# Side-chain changes in a minibinder against a putative gamma-glutamylcyclotransferase

The target was a putative gamma-glutamylcyclotransferase from Actinomycetes.

Target sequence: MTRRADGAGREPGTGTGTGCGSRAGGAGAPPLFVYGTLRFPEVVETLLSRRPATTSAAVAGWRAAALRGRSYPGLVPAQRDVACAGSCLHDLTGAERELLDLFEGAHYEAREIPLVGGGHAVAYLWRGLPDPQVLPADWDPARFAAEHLADFVRQCREWRAQVVPGPPR

Starting binder: MKRFEVKLNEKLLKELEKALKKAKIFPGGKQYVHRFKYDGKEYVVIQEFDGDFKDIEVFDAKEVFKN

The two are predicted to dock like this:
Amino acid sequence: MTRRADGAGREPGTGTGTGCGSRAGGAGAPPLFVYGTLRFPEVVETLLSRRPATTSAAVAGWRAAALRGRSYPGLVPAQRDVACAGSCLHDLTGAERELLDLFEGAHYEAREIPLVGGGHAVAYLWRGLPDPQVLPADWDPARFAAEHLADFVRQCREWRAQVVPGPPR
Amino acid sequence: MKRFEVKLNEKLLKELEKALKKAKIFPGGKQYVHRFKYDGKEYVVIQEFDGDFKDIEVFDAKEVFKN
Repeated sequence: MTRRADGAGREPGTGTGTGCGSRAGGAGAPPLFVYGTLRFPEVVETLLSRRPATTSAAVAGWRAAALRGRSYPGLVPAQRDVACAGSCLHDLTGAERELLDLFEGAHYEAREIPLVGGGHAVAYLWRGLPDPQVLPADWDPARFAAEHLADFVRQCREWRAQVVPGPPR
Repeated sequence: MKRFEVKLNEKLLKELEKALKKAKIFPGGKQYVHRFKYDGKEYVVIQEFDGDFKDIEVFDAKEVFKN
């Protein structure tokens, strides 16, 4: 049985796939490439209540751009010789992938892209307005960790509590 | 995941707007989220960080994670 399709039709990040789209997660699904706040195990664990198996990864022709007015980045096109470093999250269930899709929201489109070294992963691409929101500077994960991560994790905990019913674990 | 939107009527929309005006702002997060009960049903309401009320998405709380 085909699982939930990724976003399809005219609206990125939502809708159904063309015909036989499959749901994210589960056996045979591509991994999720994460480059921003989901690179931090604390964030992922807060959202999913577990830490998925993780490997280092990169995607060529993309950069994690700083976004005006936001502590978190967007993945946008870059020159072919530029690579964005990150991680792949493996063996996400369909439910887990749906939760992350909801968390990332309408400004991001989940799309399968090639990995450096072969294979493909799904990544959350920035689909918001390019100017003035997308800055020329790359996003700085060390600065985020130092200045924003603890508060971001707290906010993820609040988000999870509102979205997922039932007592916390 | 399919997004399930609740059919909104004028009364529910008024109550939702009141609830969103009281919602806490979480500047480091990506979304404003509120759980809202109306007429015996529970809803999850999501507003994008830099959006306004026109960018509101409303889900039946039971349907958001249905698989």

All structures and outcomes described here were predicted by computation, not measured.

## E57Q

E57Q was predicted to stabilize the complex and was kept in the parent sequence. Neither side chain at this site on the binder's fourth strand held a steady target contact. Binder Phe26 gained packing against target Gln162, but no local contact explained the benefit of removing the charge.

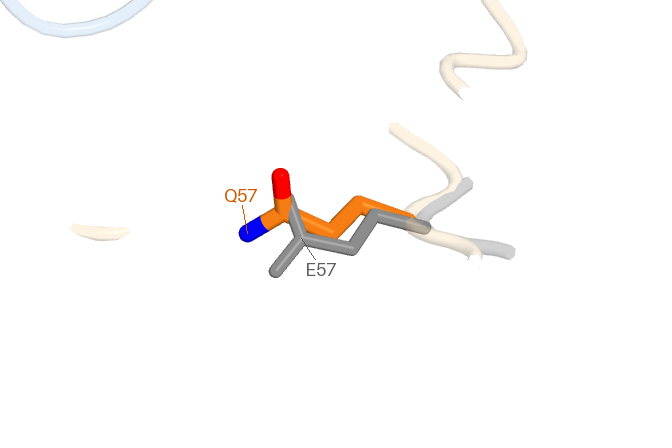
E57Q, with the old side chain gray and the new one orange; target residues, blue in close-ups, lie too far away to appear. Throughout, dashed lines are the polar contacts of just the one model drawn; the text follows the consensus of the predictions, so the two can differ.

## F4Y+P27F

The calculation disfavored F4Y+P27F, and the pair was discarded. Binder Tyr4 turned a glancing contact with target Glu98 into packing, while Phe27, in a binder loop, met the same target residues as the proline: Phe103, Phe152, Gln155, Cys156 and Trp159. Its neighbor Phe26 lost contact with target Glu158, Trp159 and Gln162, a possible cost that could not be assigned to either change.

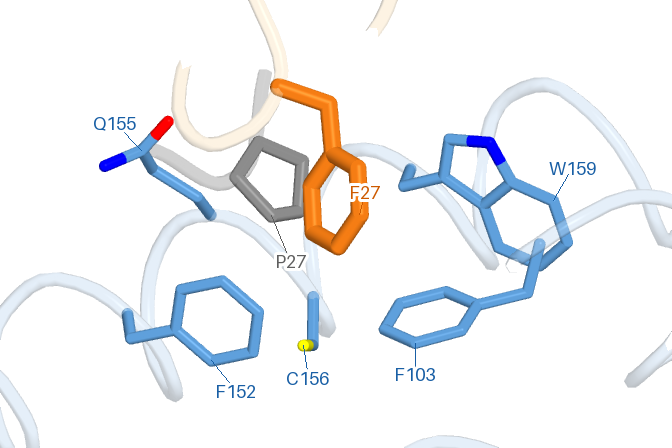
P27F beside target Phe103, Phe152, Gln155, Cys156 and Trp159.

## P27F+K54Y

P27F+K54Y was favored by the calculation and became the parent sequence. Binder Phe27 kept the proline's largely aromatic surroundings and added a backbone hydrogen bond to target Gln155. Position 54, on the binder's fourth strand, had no steady contact before or after.

The pose shifted, bringing binder Asp55 against target Ala106 and breaking a salt bridge between binder Lys30 and target Glu104. Phenylalanine offers an aromatic ring and a backbone NH, both absent from proline, so it was a plausible source of the gain, though its effect was not isolated.

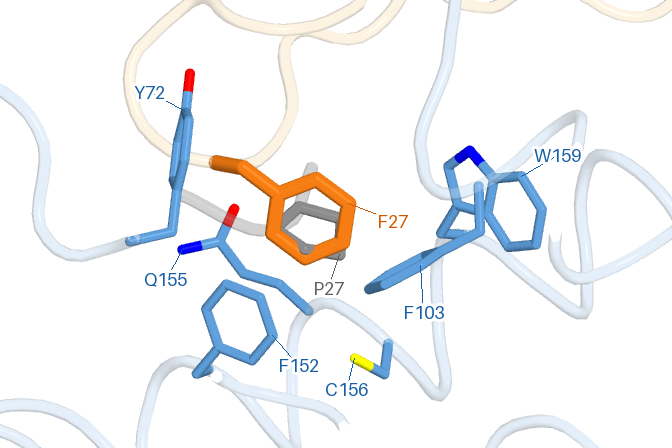
P27F among target Tyr72, Phe103, Phe152, Gln155, Cys156 and Trp159.

## F49E

F49E left predicted stability about the same and was not kept. This residue on the binder's third strand formed a backbone hydrogen bond to target His107 in both versions, which may explain why the side chain mattered little despite a shift in pose.

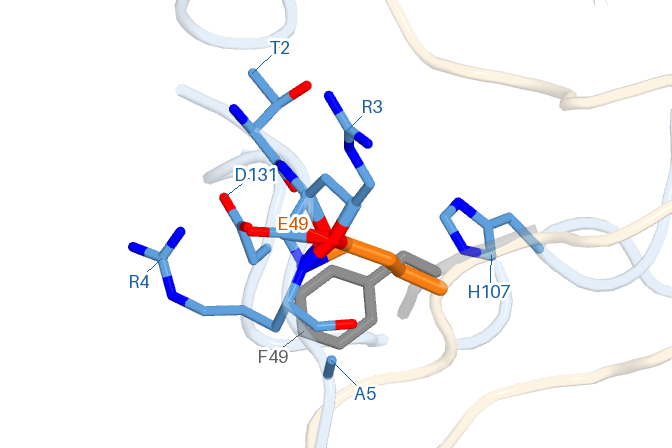
F49E near target Arg3, Arg4, His107 and Asp131, with the old binder laid onto the new pose.

## F4Y

The calculation was indifferent to F4Y alone, so the parent sequence stood. Phe4, in the binder's N-terminal loop, had no steady partner, and tyrosine only grazed target Arg4 and Ala5 in a shifted pose.

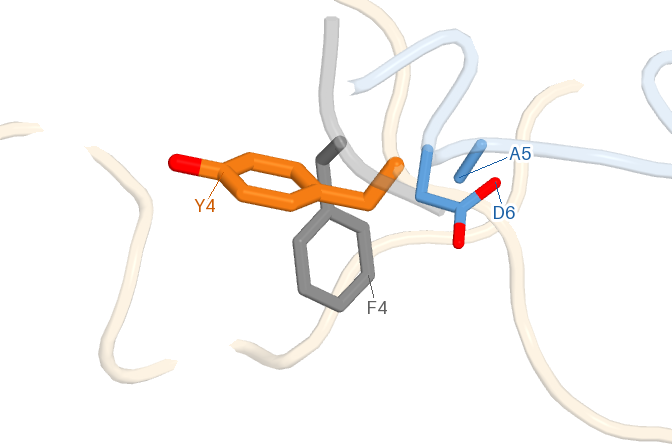
F4Y near target Ala5 and Asp6.

## K30Y+D50H

K30Y+D50H was predicted to destabilize the complex greatly and was dropped. Lys30, on the binder's second strand, had lain against target Tyr72 and Glu104 and hydrogen-bonded to the backbone of Phe103 and Glu104. Tyrosine traded all this for packing against target Arg70, and the pose shifted. Binder His50 kept the aspartate's contact with target Leu129 and added Ala106. Losing lysine's flexible hydrogen-bond donor seemed the likelier cause.

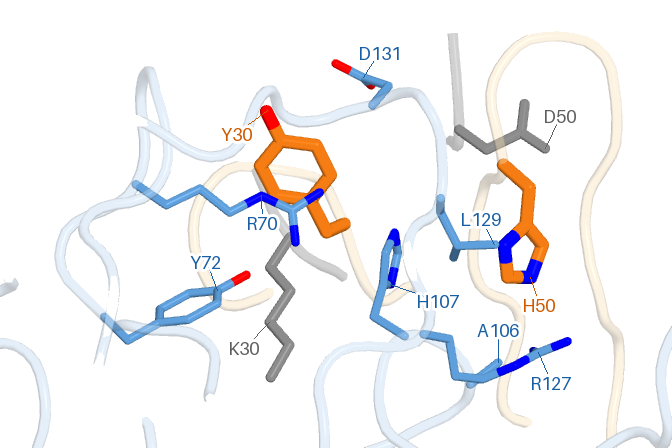
K30Y and D50H with target Arg70, Tyr72, Ala106, His107 and Leu129.

## D50N+A61F

D50N+A61F was neither favored nor disfavored, and neither loop change was retained. Binder Asn50 rested on target Leu129 as aspartate had. Binder Phe61 extended the alanine's contact with target Pro165 to Val163 and Val164, but the broader nonpolar contact brought no net predicted gain.

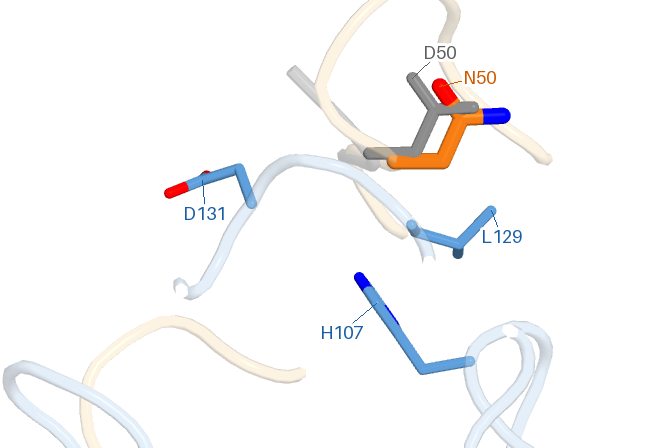
D50N near target His107, Leu129 and Asp131.

## K2S

Predicted stability hardly moved with K2S, which was set aside. The pose shifted, but neither lysine nor serine engaged the target steadily from this site near the binder's N-terminus.

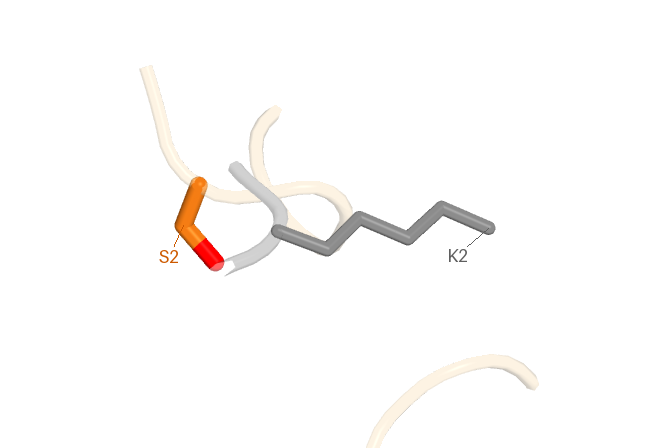
K2S, with the old binder laid onto the new pose and no target residue close enough to draw.

## F27N+D50N

The calculation strongly disfavored F27N+D50N, leaving the parent sequence in place. Binder Asn27 only brushed the aromatic patch that phenylalanine had packed against, and the backbone hydrogen bond to target Gln155 disappeared. Binder Asn50 merely skimmed target His107 and Leu129 in the altered pose. Since D50N had been tolerated alongside A61F, the small polar amide at position 27 was probably responsible.

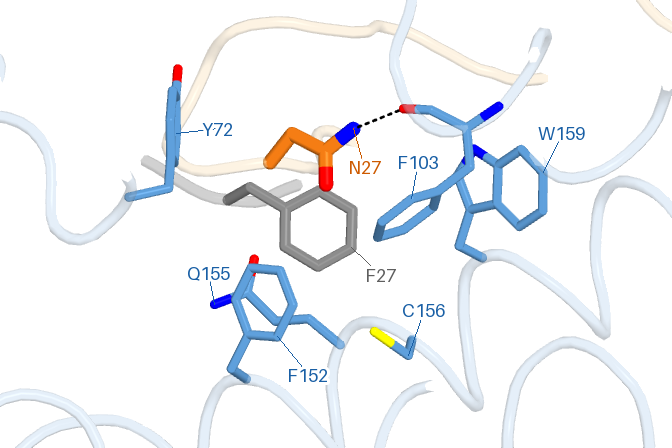
F27N facing target Tyr72, Phe103, Phe152, Gln155, Cys156 and Trp159.

## K30L+Q57K

The mutant K30L+Q57K was predicted to destabilize the complex and was not adopted. Binder Leu30 contacted target Tyr72 and His107, but its hydrocarbon side chain could not replace lysine's hydrogen bonds to the target backbone. Binder Lys57 packed against target Leu102, which glutamine had only grazed. The result again suggested a need for a donor at position 30, although Q57K may have contributed.

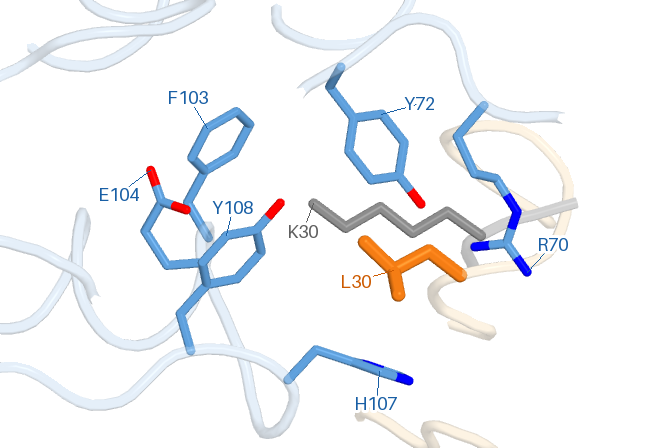
K30L with target Tyr72, Phe103, Glu104 and His107.

## D55E

D55E made no appreciable difference to the calculation and was not carried forward. Both acids, on the binder's fourth strand, lay against target Ala106, and the extra methylene found no new partner.

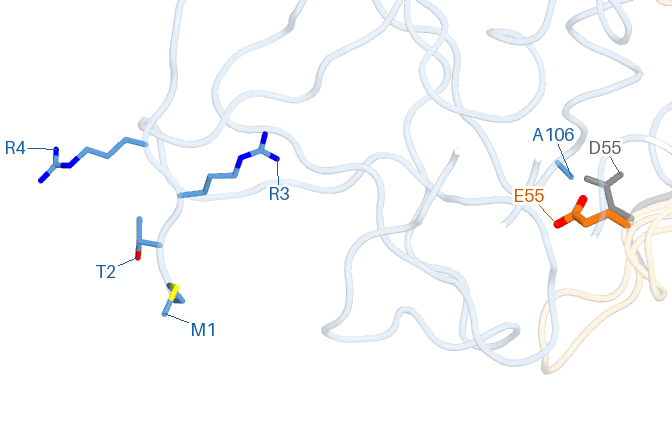
D55E near target Met1, Thr2, Arg3, Arg4 and Ala106.

## R35N+E48K

R35N+E48K was heavily disfavored by the calculation and was rejected. In the parent sequence, Arg35 on the second strand hydrogen-bonded to the backbone of target Gln162 and Val164. Glu48, on the binder's third strand, lay across target Gly105 and Ala106 and bonded to the latter's backbone.

The mutant could not be placed reliably on the target, so its contacts were unknown. Shortening one side chain and reversing the other's charge may have removed both anchors.

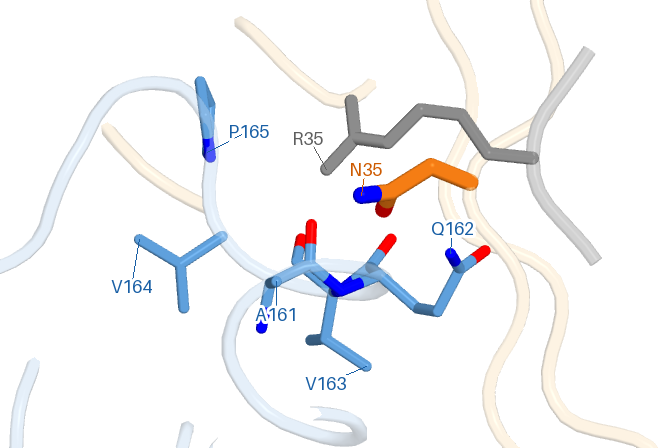
R35N near target Ala161, Gln162, Val163, Val164 and Pro165, with the mutant laid onto the earlier design's pose.

## F27L+Q57K

A large destabilization was predicted for F27L+Q57K, and the parent sequence was retained. Binder Leu27 preserved packing with target Phe103, Phe152 and Gln155, along with the backbone hydrogen bond, but lost Cys156 and Trp159. Binder Lys57 again met target Leu102, while binder Phe49 lost its bond to target His107. Hydrophobicity alone appeared insufficient at position 27, where leucine covered less of the patch, though Q57K was never tested separately.

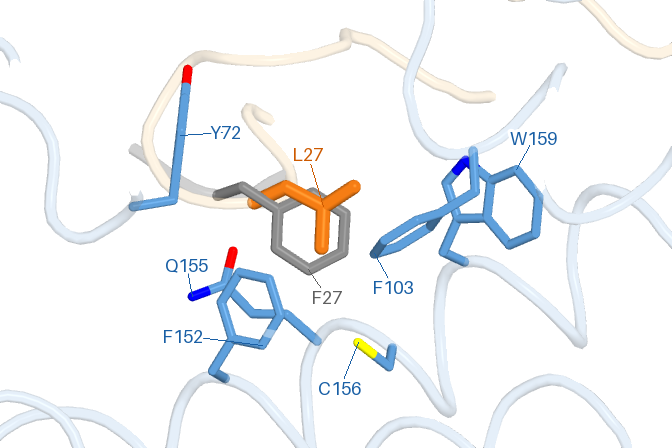
F27L among target Tyr72, Phe103, Phe152, Gln155, Cys156 and Trp159.

## F4Y+H34K

F4Y+H34K was predicted to stabilize the complex, and both changes entered the parent sequence. Where binder Phe4 had lacked a steady contact, Tyr4 hydrogen-bonded to target Glu98 and packed against it and Leu102, a setting suited to a ring bearing a hydroxyl. Position 34, on the binder's second strand, only brushed target Gln162 as either histidine or lysine.

In the shifted pose, binder Lys24 gained a salt bridge to target Glu158, and binder Phe65 reached target Leu48. Because F4Y alone had been neutral, H34K evidently mattered, by itself or with the tyrosine, but its own contacts did not show how.

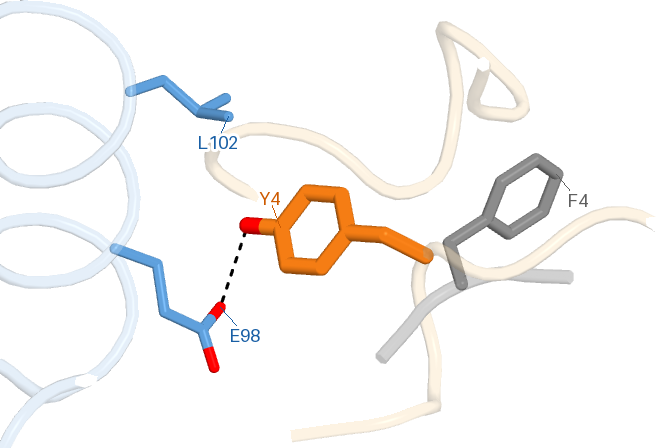
F4Y beside target Glu98 and Leu102.

## F27M+Q57F

The calculation disfavored F27M+Q57F, which was not kept. Binder Met27 retained most of the phenylalanine's contacts and added target Tyr72, but lost Trp159. Binder Phe57 left the glutamine's faint contact with target Leu102 for Ala106, which binder Asp55 ceased to touch as the pose moved. Either change could have been costly, although methionine shared its failure to reach the tryptophan with leucine and asparagine.

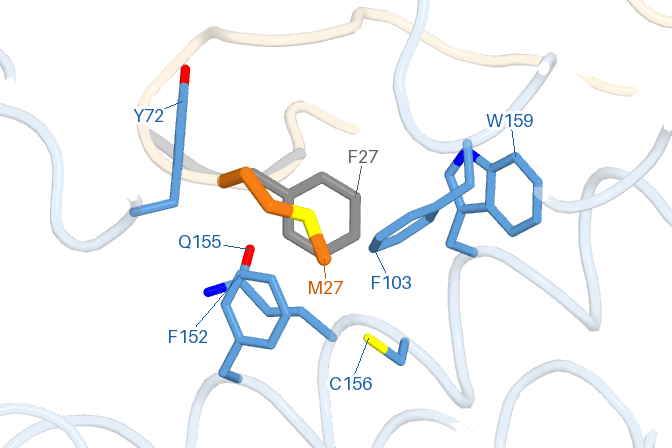
F27M with target Tyr72, Phe103, Phe152, Gln155, Cys156 and Trp159.

## E48R+Q57I

E48R+Q57I was predicted to destabilize the complex and was discarded. Binder Arg48 still touched target Gly105, but bonded to the backbone of Asp101 instead of Ala106. Binder Ile57 packed against target Leu102 more fully than glutamine had. The pose shifted, and binder Lys30 lost its bond to target Phe103. Arginine's side chain cannot accept a hydrogen bond as glutamate's does, which may have unsettled this region.

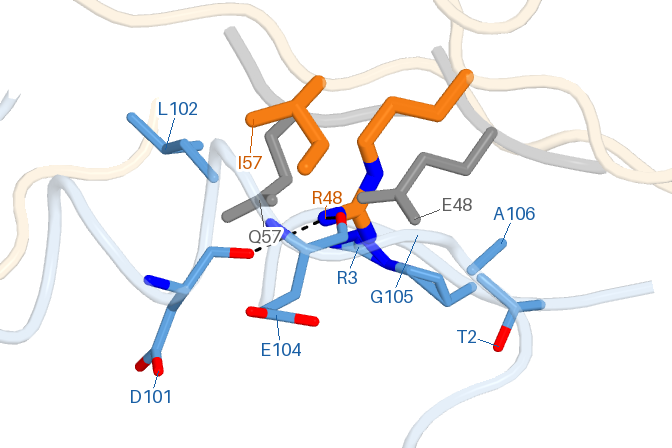
E48R and Q57I near target Asp101, Leu102, Glu104, Gly105 and Ala106.

## The resulting design and the target's preferences

The best design combined F4Y+P27F+H34K+K54Y+E57Q. The calculation strongly favored it over the starting binder, and its interface was predicted with confidence.

Final binder: MKRYEVKLNEKLLKELEKALKKAKIFFGGKQYVKRFKYDGKEYVVIQEFDGDFYDIQVFDAKEVFKN

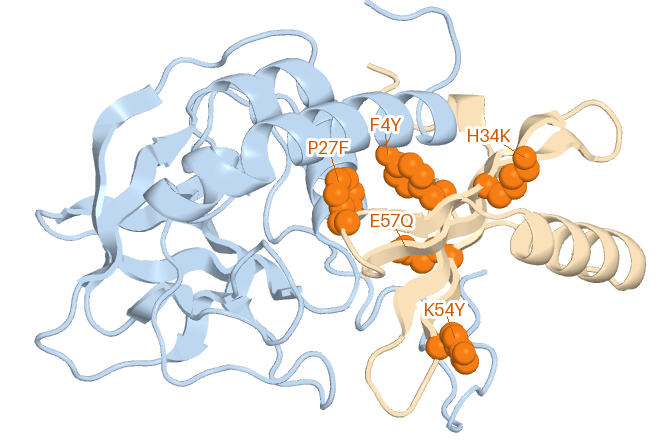
The final complex, with the target pale blue, the binder pale orange and side chains that differ from the start as orange spheres.

The predictions favored phenylalanine at binder position 27, spanning target Phe103, Phe152, Cys156 and Trp159, with binder Phe26 packed alongside. They also favored polar side chains that bonded to the target backbone: long donors at binder Lys30 and Arg35, and an acceptor at Glu48. Binder Gln31 added hydrogen bonds, and Val44, Ile46, Phe59, Val64 and Phe65 covered nonpolar target surface, though none of these was varied.

Tyrosine at binder position 4 suited target Glu98 and Leu102, but context mattered: F4Y+P27F was disfavored as a pair, yet both belonged to the best design, alongside Tyr54 and Lys34. Changes at binder positions 2, 49 and 55 had little effect. As far as paired changes could show, the predictions argued against smaller or nonaromatic replacements for Phe27, hydrophobic replacements for Lys30, a shorter side chain at position 35 and a positive charge at position 48.